Mutational analysis of an antibody Fv designed against FliW

The binder covers a surface of the bacterial flagellar assembly factor FliW that is formed mainly by loops, with hydrophobic side chains lying beside charged ones. All structures and effects on binding described here are computed, not measured.

Target sequence: MRIYTRQFGELTVSEDKVIYFEEGIIGFPEYKRFVLLETDVDRPFLWLMSLDEPEFCLPLLPGDVVEGYREGISLYLKGRRDQAVYVVVTLGREPESVTVNLKGPILIDVKNGKGRQVIIDSDAFALSYPLLGDVDTDKEAR

Starting design: VH: QVQLVQSGAEVKKPGASVKVSCKAFGYTSTNYAIHWVRQAPGQGLEWVGWINIEIYWTRYAQKFQGRVTMTRDTSISTAYMELSRLRSDDTAVYYCARLPRISGPSDPSWGQGTMVTVSS VL: DIQMTQSPSSVSASVGDRVTIACQASQYIDDYLNWYQQRPGKAPQLLIYKASNLQSGVPSRFSGSGSGTDFTLTINSLQPEDFATYYCQQSYGYTYTFGGGTKLEIK

A model of the two together, with the target as the first chain:
């Protein structure tokens, strides 16, 4: 199918690239059909774009940008080792201001074209985890 | 304290490419951005682009799109700027720098500069 | 890219004078503007960040003001070491831009 988007221009999306989110995204249960876009200009980010509303588009990074993250959430993977783990990115005003949502990962089963967002029920995982770690933020005040 | 040390001066012919290195020393996180700024003799400062070293995220000034490539090697704390299809008006001192942050601690620093001369 | 226009391009002044340098952005940039001083043959040095915040070690005779599109650097009671070129720089977008510079010369 052909889709016009502001961010990516006109796209042709084949049916086998559609990722189905049966319960949608948290806060947006009506958005169920997505594509995962990867372009050189947007490196390192991947974009999870809704086909139901193409202006709804989430920047993602692989979960392995945080060491040990996949292992830390293993209970939520339910033993399925072929799921790709992504974290939703929040971009600040500057190149160093990159945070990731460790509480709400995106899990994608590429072979079956299925995705889900899960909520990690643990205070050990931050909603806004900085990737550009500040050495001073690791002091006792944390 | 962060110190940025750049590779030495280069002399190039028109049409060639140049690759300048910028190595970070001191107590640094690999998770930072390096900016490149050039200055032609007697002229003002011109921003070329930045690279976030850890996640390999780049942005370039419109003027340099298609001619500049910024890369890095995190294992040696080094950023690179490569400028291709050189012409005489690319003659400049090329600086790497950490520029001030909007949020969070600011530790601005500049490399010593690398003179790139493009002449026939 | 956001364009930054500095004025004047040069100014002659005497030790003890007050100098004001203007910087105008081509679009709204909030207060995401920095000021740099560059002495001949040296790398630039940060003076002011985020429009009005004085960098550590910078004398209090330097001050910055403005937001949106119009910004000002003020130098009160010029000293001999203040004769240099001054640049504004926006950090609002992901593509940064410097102003054209203002050369401050001794009269």
């Amino acid at each position: 199918m052909r889709i016009y988007t502001r961010q990516f221009g006109e796209l042709t999306v084949s049916e086998d690239k559609v990722i189905y989110f049966e319960e949608g995204i948290i806060g947006f249960p009506e958005y169920k059909r997505f594509v995962l876009l990867e372009t050189d200009v947007d490196r390192p980010f991947l974009w999870l774009m809704s086909l139901d509303e193409p202006e709804f588009c989430l920047p993602l990074l692989p979960g392995d940008v945080v060491e040990g993250y996949r292992e830390g959430i293993s209970l939520y993977l339910k033993g399925r080792r072929d799921q790709a783990v992504y974290v939703v990115v929040t971009l600040g005003r500057e190149p160093e201001s990159v945070t990731v949502n460790l509480k709400g990962p995106i899990l994608i089963d590429v072979k079956n074209g299925k995705g889900r967002q899960v909520i990690i029920d643990s205070d050990a995982f931050a909603l806004s985890y900085p990737l550009l770690g500040d050495v001073d933020t690791d002091k006792e005040a944390r | 304290q962060v110190q940025l040390v750049q590779s030495g001066a280069e002399v190039k012919k028109p049409g060639a490419s140049v690759k300048v290195s910028c190595k970070a020393f001191g107590y640094t996180s690999t998770n930072y951005a390096i900016h490149w700024v050039r200055q032609a003799p007697g002229q003002g400062l011109e921003w070329v682009g930045w690279i976030n070293i850890e996640i390999y995220w780049t942005r370039y000034a419109q003027k340099f799109q298609g001619r500049v490539t910024m890369t890095r090697d995190t294992s040696i704390s080094t950023a690179y700027m490569e400028l291709s299809r050189l012409r005489s008006d690319d003659t400049a001192v090329y600086y790497c720098a950490r520029l001030p942050r909007i949020s969070g601690p600011s530790d601005p620093s500049w490399g010593q500069g690398t003179m790139v001369t493009v002449s026939s | 890219d956001i364009q930054m226009t500095q004025s004047p391009s040069s100014v002659s002044a005497s030790v003890g004078d007050r100098v004001t340098i203007a910087c105008q952005a081509s679009q709204y940039i909030d207060d995401y503007l920095n000021w740099y001083q560059q002495r001949p043959g040296k790398a630039p040095q940060l003076l002011i960040y985020k429009a009005s915040n004085l960098q550590s070690g910078v004398p209090s005779r330097f001050s910055g003001s403005g937001s949106g599109t119009d910004f000002t650097l003020t130098i009160n009671s010029l000293q001999p070491e203040d004769f240099a070129t001054y640049y504004c720089q926006q950090s609002y977008g992901y593509t940064y831009t410097f102003g054209g510079g203002t050369k401050l010369e001794i009269k």

Numbering is sequential along each chain and follows no antibody convention. Binder residues are marked heavy or light, and unmarked residues belong to FliW. In the starting model, CDR-H2 lies against R43 and a hydrophobic patch of P44, F45, L91, P95 and V98, while CDR-H3 and the light chain meet the loop from G92 to S97. Each variant is built on and compared with the reference, meaning the best design so far.

(1) The first variant combines heavy A33→T with light Y94→F. In the reference, the alanine rests against P95 and E96, and the tyrosine hydrogen-bonds to the G92 backbone. The pair is predicted to be strongly deleterious and is discarded. No reliable binding mode emerges. The branched threonine may crowd the target loop, and phenylalanine lacks the hydrogen-bonding hydroxyl, but the effects cannot be separated.

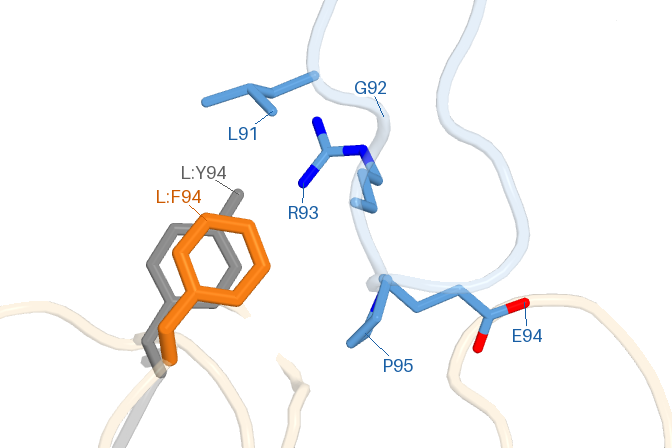
Light Y94→F beside target L91 to P95, with the old side chain in gray, the new one in orange and target residues in blue. In every panel, a dashed line is a polar contact in that particular model; some don't hold up in repeat predictions, and the text doesn't count them.

(2) Heavy R59→W replaces a CDR-H2 arginine that only grazes V41. The mutation is predicted to be very harmful, and the reference stands. The Fv cannot be placed with confidence. So slight a contact does not explain the result, although a bulky indole might disturb the neighboring binder residues.

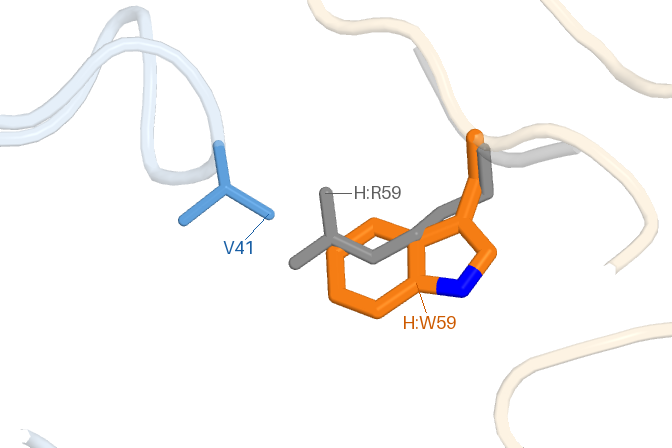
Heavy R59→W near target V41, overlaid on the reference pose.

(3) Heavy P105→L alters a CDR-H3 proline with no persistent target contact. A strongly deleterious effect is predicted, so proline stays. The modelled complex becomes uncertain, possibly because the proline ring helps hold CDR-H3 in its binding shape.

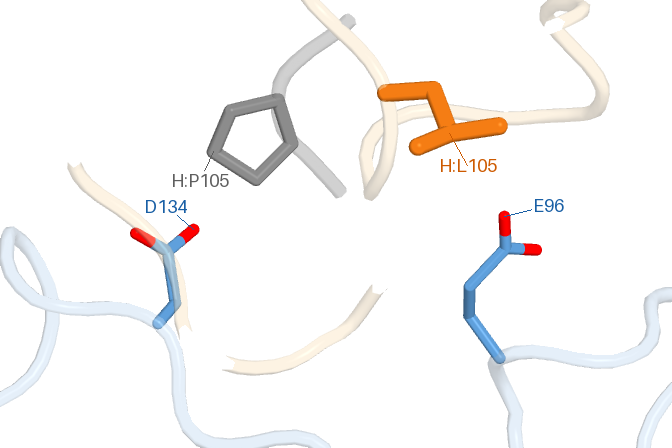
Heavy P105→L overlaid on the reference pose, with target E96 and D134.

(4) Heavy S103→N changes a CDR-H3 serine that hydrogen-bonds to S97 and, through its backbone, to E94. Asparagine is predicted to be harmful and is not kept. Its contacts cannot be assigned reliably, but the larger amide may fit poorly so close to the target loop.

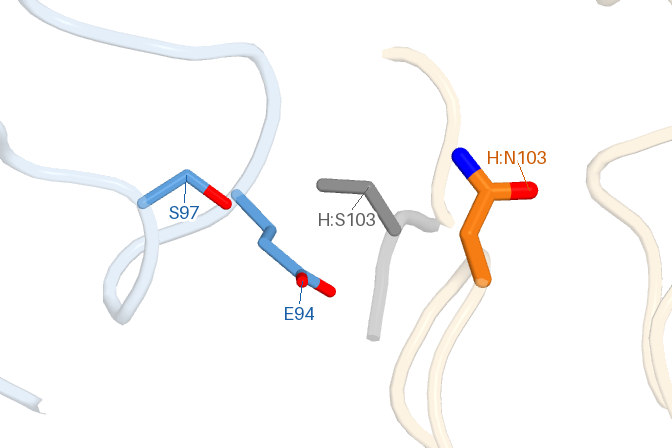
Heavy S103→N with target E94 and S97.

(5) Light Y32→W is paired with light Y94→A. The first tyrosine, in CDR-L1, lies against R93, and the second, in CDR-L3, bonds to the G92 backbone. Together the mutations are predicted to be highly deleterious, and both are dropped. No dependable pose results. As in variant 1, the light Y94 hydroxyl is lost, which suggests a role for it, though neither variant isolates that position.

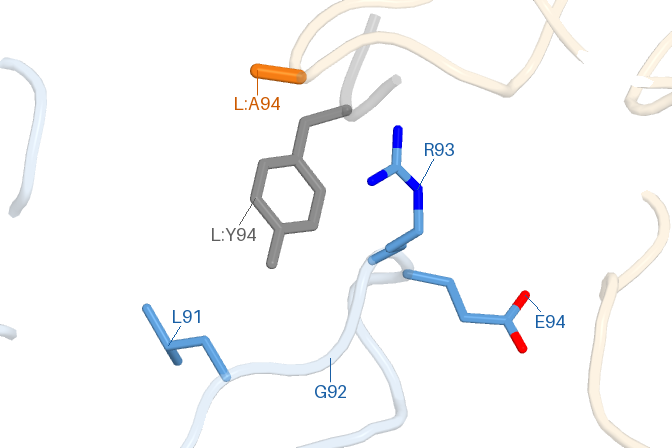
Light Y94→A with target L91, G92, R93 and E94.

(6) Heavy N52→M replaces a CDR-H2 asparagine that hydrogen-bonds to the P95 backbone. This variant is predicted to be strongly beneficial and becomes the reference. Methionine nestles against P95, E96 and L132. As the Fv repositions, light Y94 gains contact with L91 and P95, while heavy A33 loses its packing against P95 and E96 and heavy I55 leaves F45. A flexible nonpolar side chain probably suits the space between the target's proline and leucine better than a short amide.

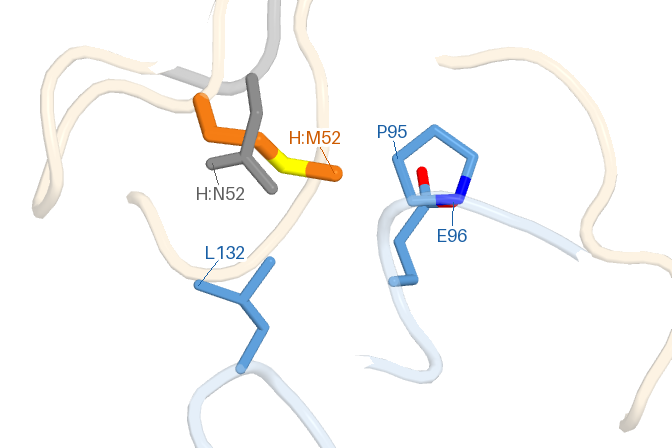
Heavy N52→M with target P95, E96 and L132.

(7) Heavy E54→K in CDR-H2 and heavy D107→N in CDR-H3 replace acidic residues that make no lasting target contact. The combination is predicted to be helpful, and both mutations enter the reference. Heavy K54 hydrogen-bonds to the L131 backbone and lies along L132, whereas heavy N107 has no stable partner on the target. Packing of heavy I102 against R93 and light Y94 against L91 is lost. The lysine contacts offer a plausible explanation, but reduced negative charge at either position could also help near an acidic target.

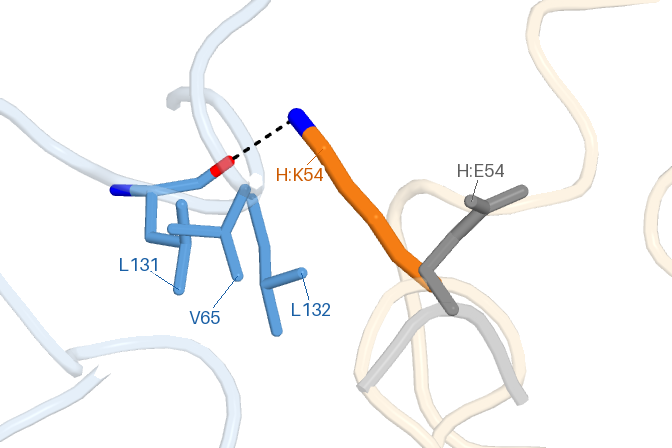
Heavy E54→K with target V65, L131 and L132.

(8) Heavy R98→M changes an arginine at the base of CDR-H3 that forms a salt bridge with D138. Predicted to be deleterious, the mutation is set aside. Methionine does not engage the target, and the pose moves. Hydrogen bonds from the heavy A33 backbone to E96 and from light Y32 to R93 disappear, although light Y92 gains packing against R93 and light Y94 against L91. Loss of the charge pair is a likely cause.

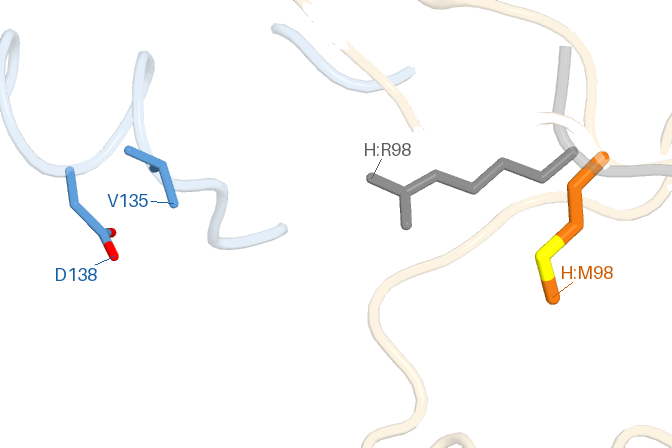
Heavy R98→M with target V135 and D138.

(9) Heavy Y56→A shortens a CDR-H2 tyrosine that leans on R43 and bonds to it through the backbone. The effect is predicted to be neutral, and the reference is unchanged. Alanine only brushes P44. The altered pose lacks the salt bridge from heavy R101 to E94, along with the hydrogen bonds lost in variant 8. Those interactions and the tyrosine ring therefore appear dispensable in this setting.

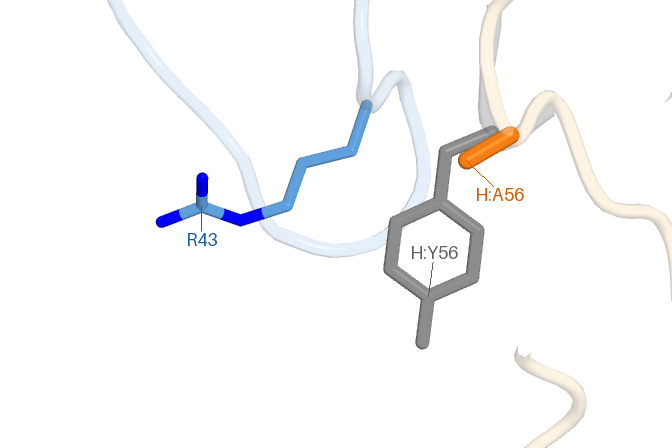
Heavy Y56→A with target R43.

(10) Heavy R101→Y replaces a CDR-H3 arginine that lies across E94 and E96 and pairs with the charge of E94. Tyrosine is predicted to be very harmful, so arginine remains. In a displaced pose, the ring meets E96, G133 and D134, and heavy K54 bonds to the V65 backbone. Heavy N31 loses its packing against L132, and E96 loses its bond to heavy A33 and its packing with heavy M52. Since variant 9 tolerates losing the salt bridge, arginine's shape and general attraction to this acidic loop probably matter too.

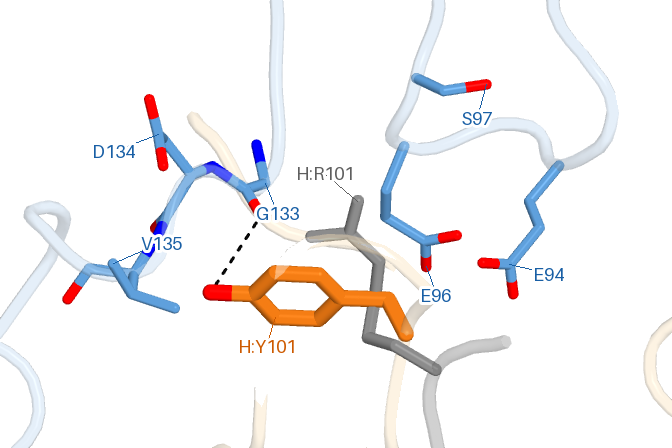
Heavy R101→Y with target E94, E96, G133 and D134.

(11) Heavy W57→M exchanges the CDR-H2 tryptophan that covers P44, F45, L91, P95 and V98. The exchange is predicted to be severely deleterious and is rejected. The complex has no well-defined arrangement. A slender methionine presumably cannot span this hydrophobic patch as the broad indole does.

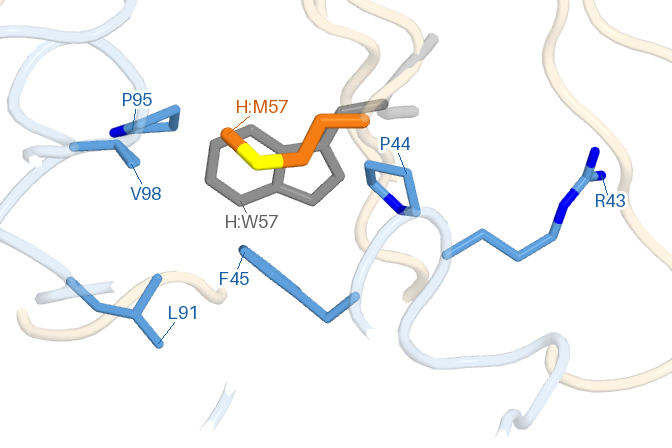
Heavy W57→M with target R43, P44, F45, L91, P95 and V98.

(12) Heavy K54→A trims the lysine that bonds to the L131 backbone and rests on L132. A very harmful effect is predicted, and lysine is retained. Alanine makes no consistent contact, and the Fv shifts. The bond from heavy A33 to E96 goes, and R93 trades its bond to light Y32 and packing with light Y94 for packing with light Y92. Because alanine also lacks the original negative charge, lysine seems to contribute through its own reach and amino group.

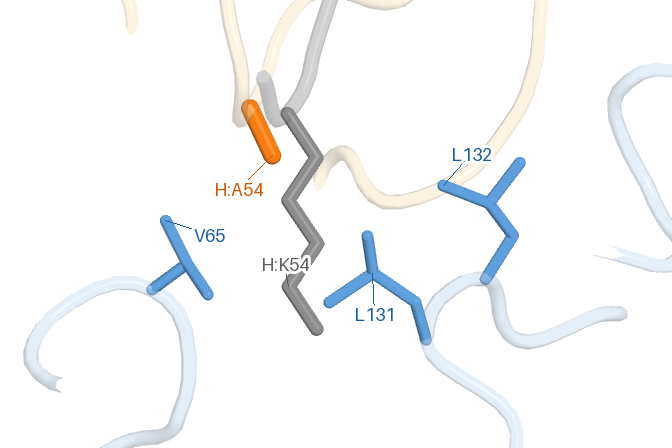
Heavy K54→A with target V65, L131 and L132.

(13) Heavy Y27→P replaces a CDR-H1 tyrosine that sits against E140. Proline is predicted to be beneficial and joins the reference. It has no sustained target contact itself, while heavy I102 regains packing against R93 and light Y94 loses it. These contacts do not clearly explain the gain, though proline may favor a suitable CDR-H1 conformation.

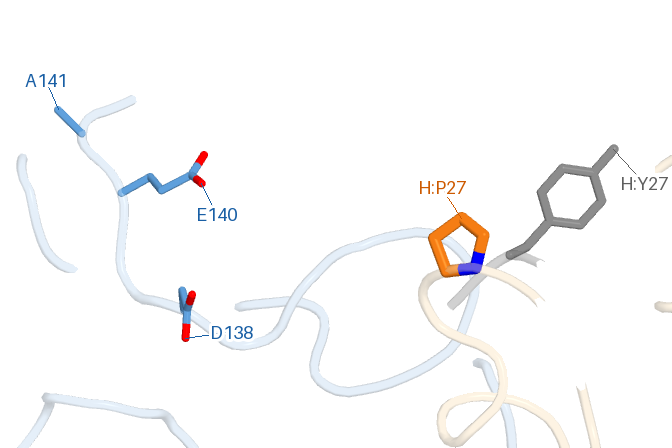
Heavy Y27→P with target D138, E140 and A141.

(14) Heavy N31→Y is combined with heavy Y56→A. The CDR-H1 asparagine touches L132 and G133 and bonds to the G133 backbone through both its side chain and its main chain, while heavy Y56 engages R43. The pair is predicted to be harmful and is not adopted. Heavy Y31 keeps the packing without the hydrogen bonds, heavy A56 skims P44, and heavy T58 loses its bond to R43. Heavy Y56→A is predicted to be harmless alone in an earlier reference, so the lost G133 bonds are the likelier cause, although a joint effect is possible.

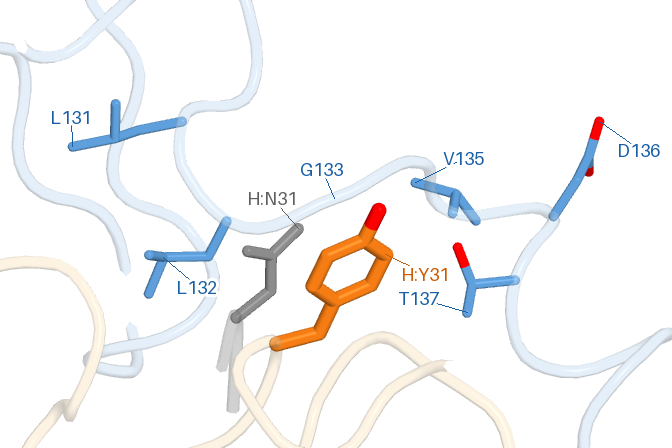
Heavy N31→Y with target L131, L132, G133 and V135 to T137.

(15) Heavy I102→E changes a CDR-H3 isoleucine that presses against R93 and E94 and makes a backbone hydrogen bond to E94. Glutamate is predicted to be deleterious, leaving the reference in place. The backbone bond survives but the packing does not, and new backbone bonds from light S91 and light Y92 to R93 apparently fail to compensate. Lost nonpolar contact and repulsion from E94 may both contribute.

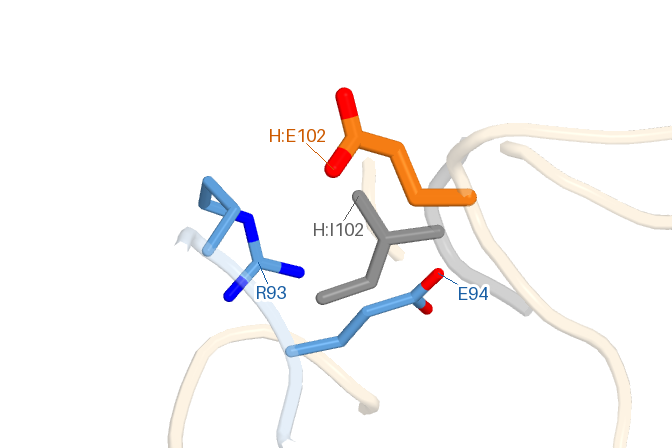
Heavy I102→E with target R93 and E94.

The best design overall is variant 13, which carries heavy Y27→P, heavy N52→M, heavy E54→K and heavy D107→N. Its interface is modelled with confidence, and its predicted binding is far better than that of the start.

Final design: VH: QVQLVQSGAEVKKPGASVKVSCKAFGPTSTNYAIHWVRQAPGQGLEWVGWIMIKIYWTRYAQKFQGRVTMTRDTSISTAYMELSRLRSDDTAVYYCARLPRISGPSNPSWGQGTMVTVSS VL: DIQMTQSPSSVSASVGDRVTIACQASQYIDDYLNWYQQRPGKAPQLLIYKASNLQSGVPSRFSGSGSGTDFTLTINSLQPEDFATYYCQQSYGYTYTFGGGTKLEIK

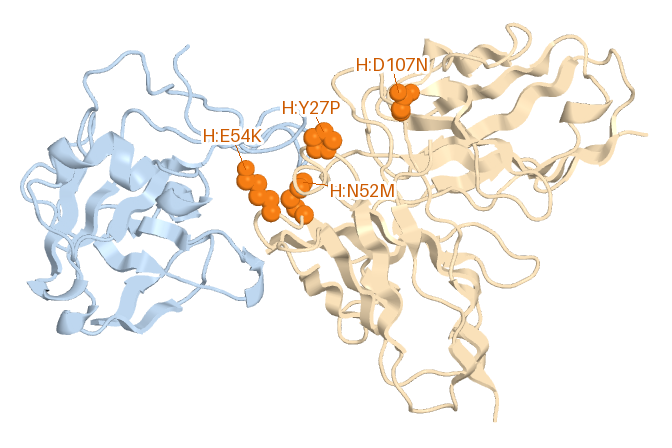
The final complex, with FliW in pale blue, the binder in pale orange and side chains that differ from the start as orange spheres.

Against this surface, the predictions favor a broad aromatic side chain at heavy 57 over the hydrophobic patch, a flexible nonpolar one at heavy 52 between P95 and L132, and lysine at heavy 54 reaching the L131 backbone. Along R93 to S97 they favor arginine at heavy 101, a hydrophobic residue at heavy 102 and a small polar one at heavy 103. Asparagine at heavy 31 and arginine at heavy 98 suit G133 and D138, respectively. Proline is preferred at heavy 27 and heavy 105, perhaps for loop shape. The tyrosines at light 32 and light 94 appear worth keeping, on evidence from paired mutations only, whereas the ring at heavy 56 seems optional. The predictions disfavor shrinking heavy 54 or heavy 57, replacing the arginines that face target acids, placing a carboxylate beside E94, and adding bulk at heavy 59 or heavy 103.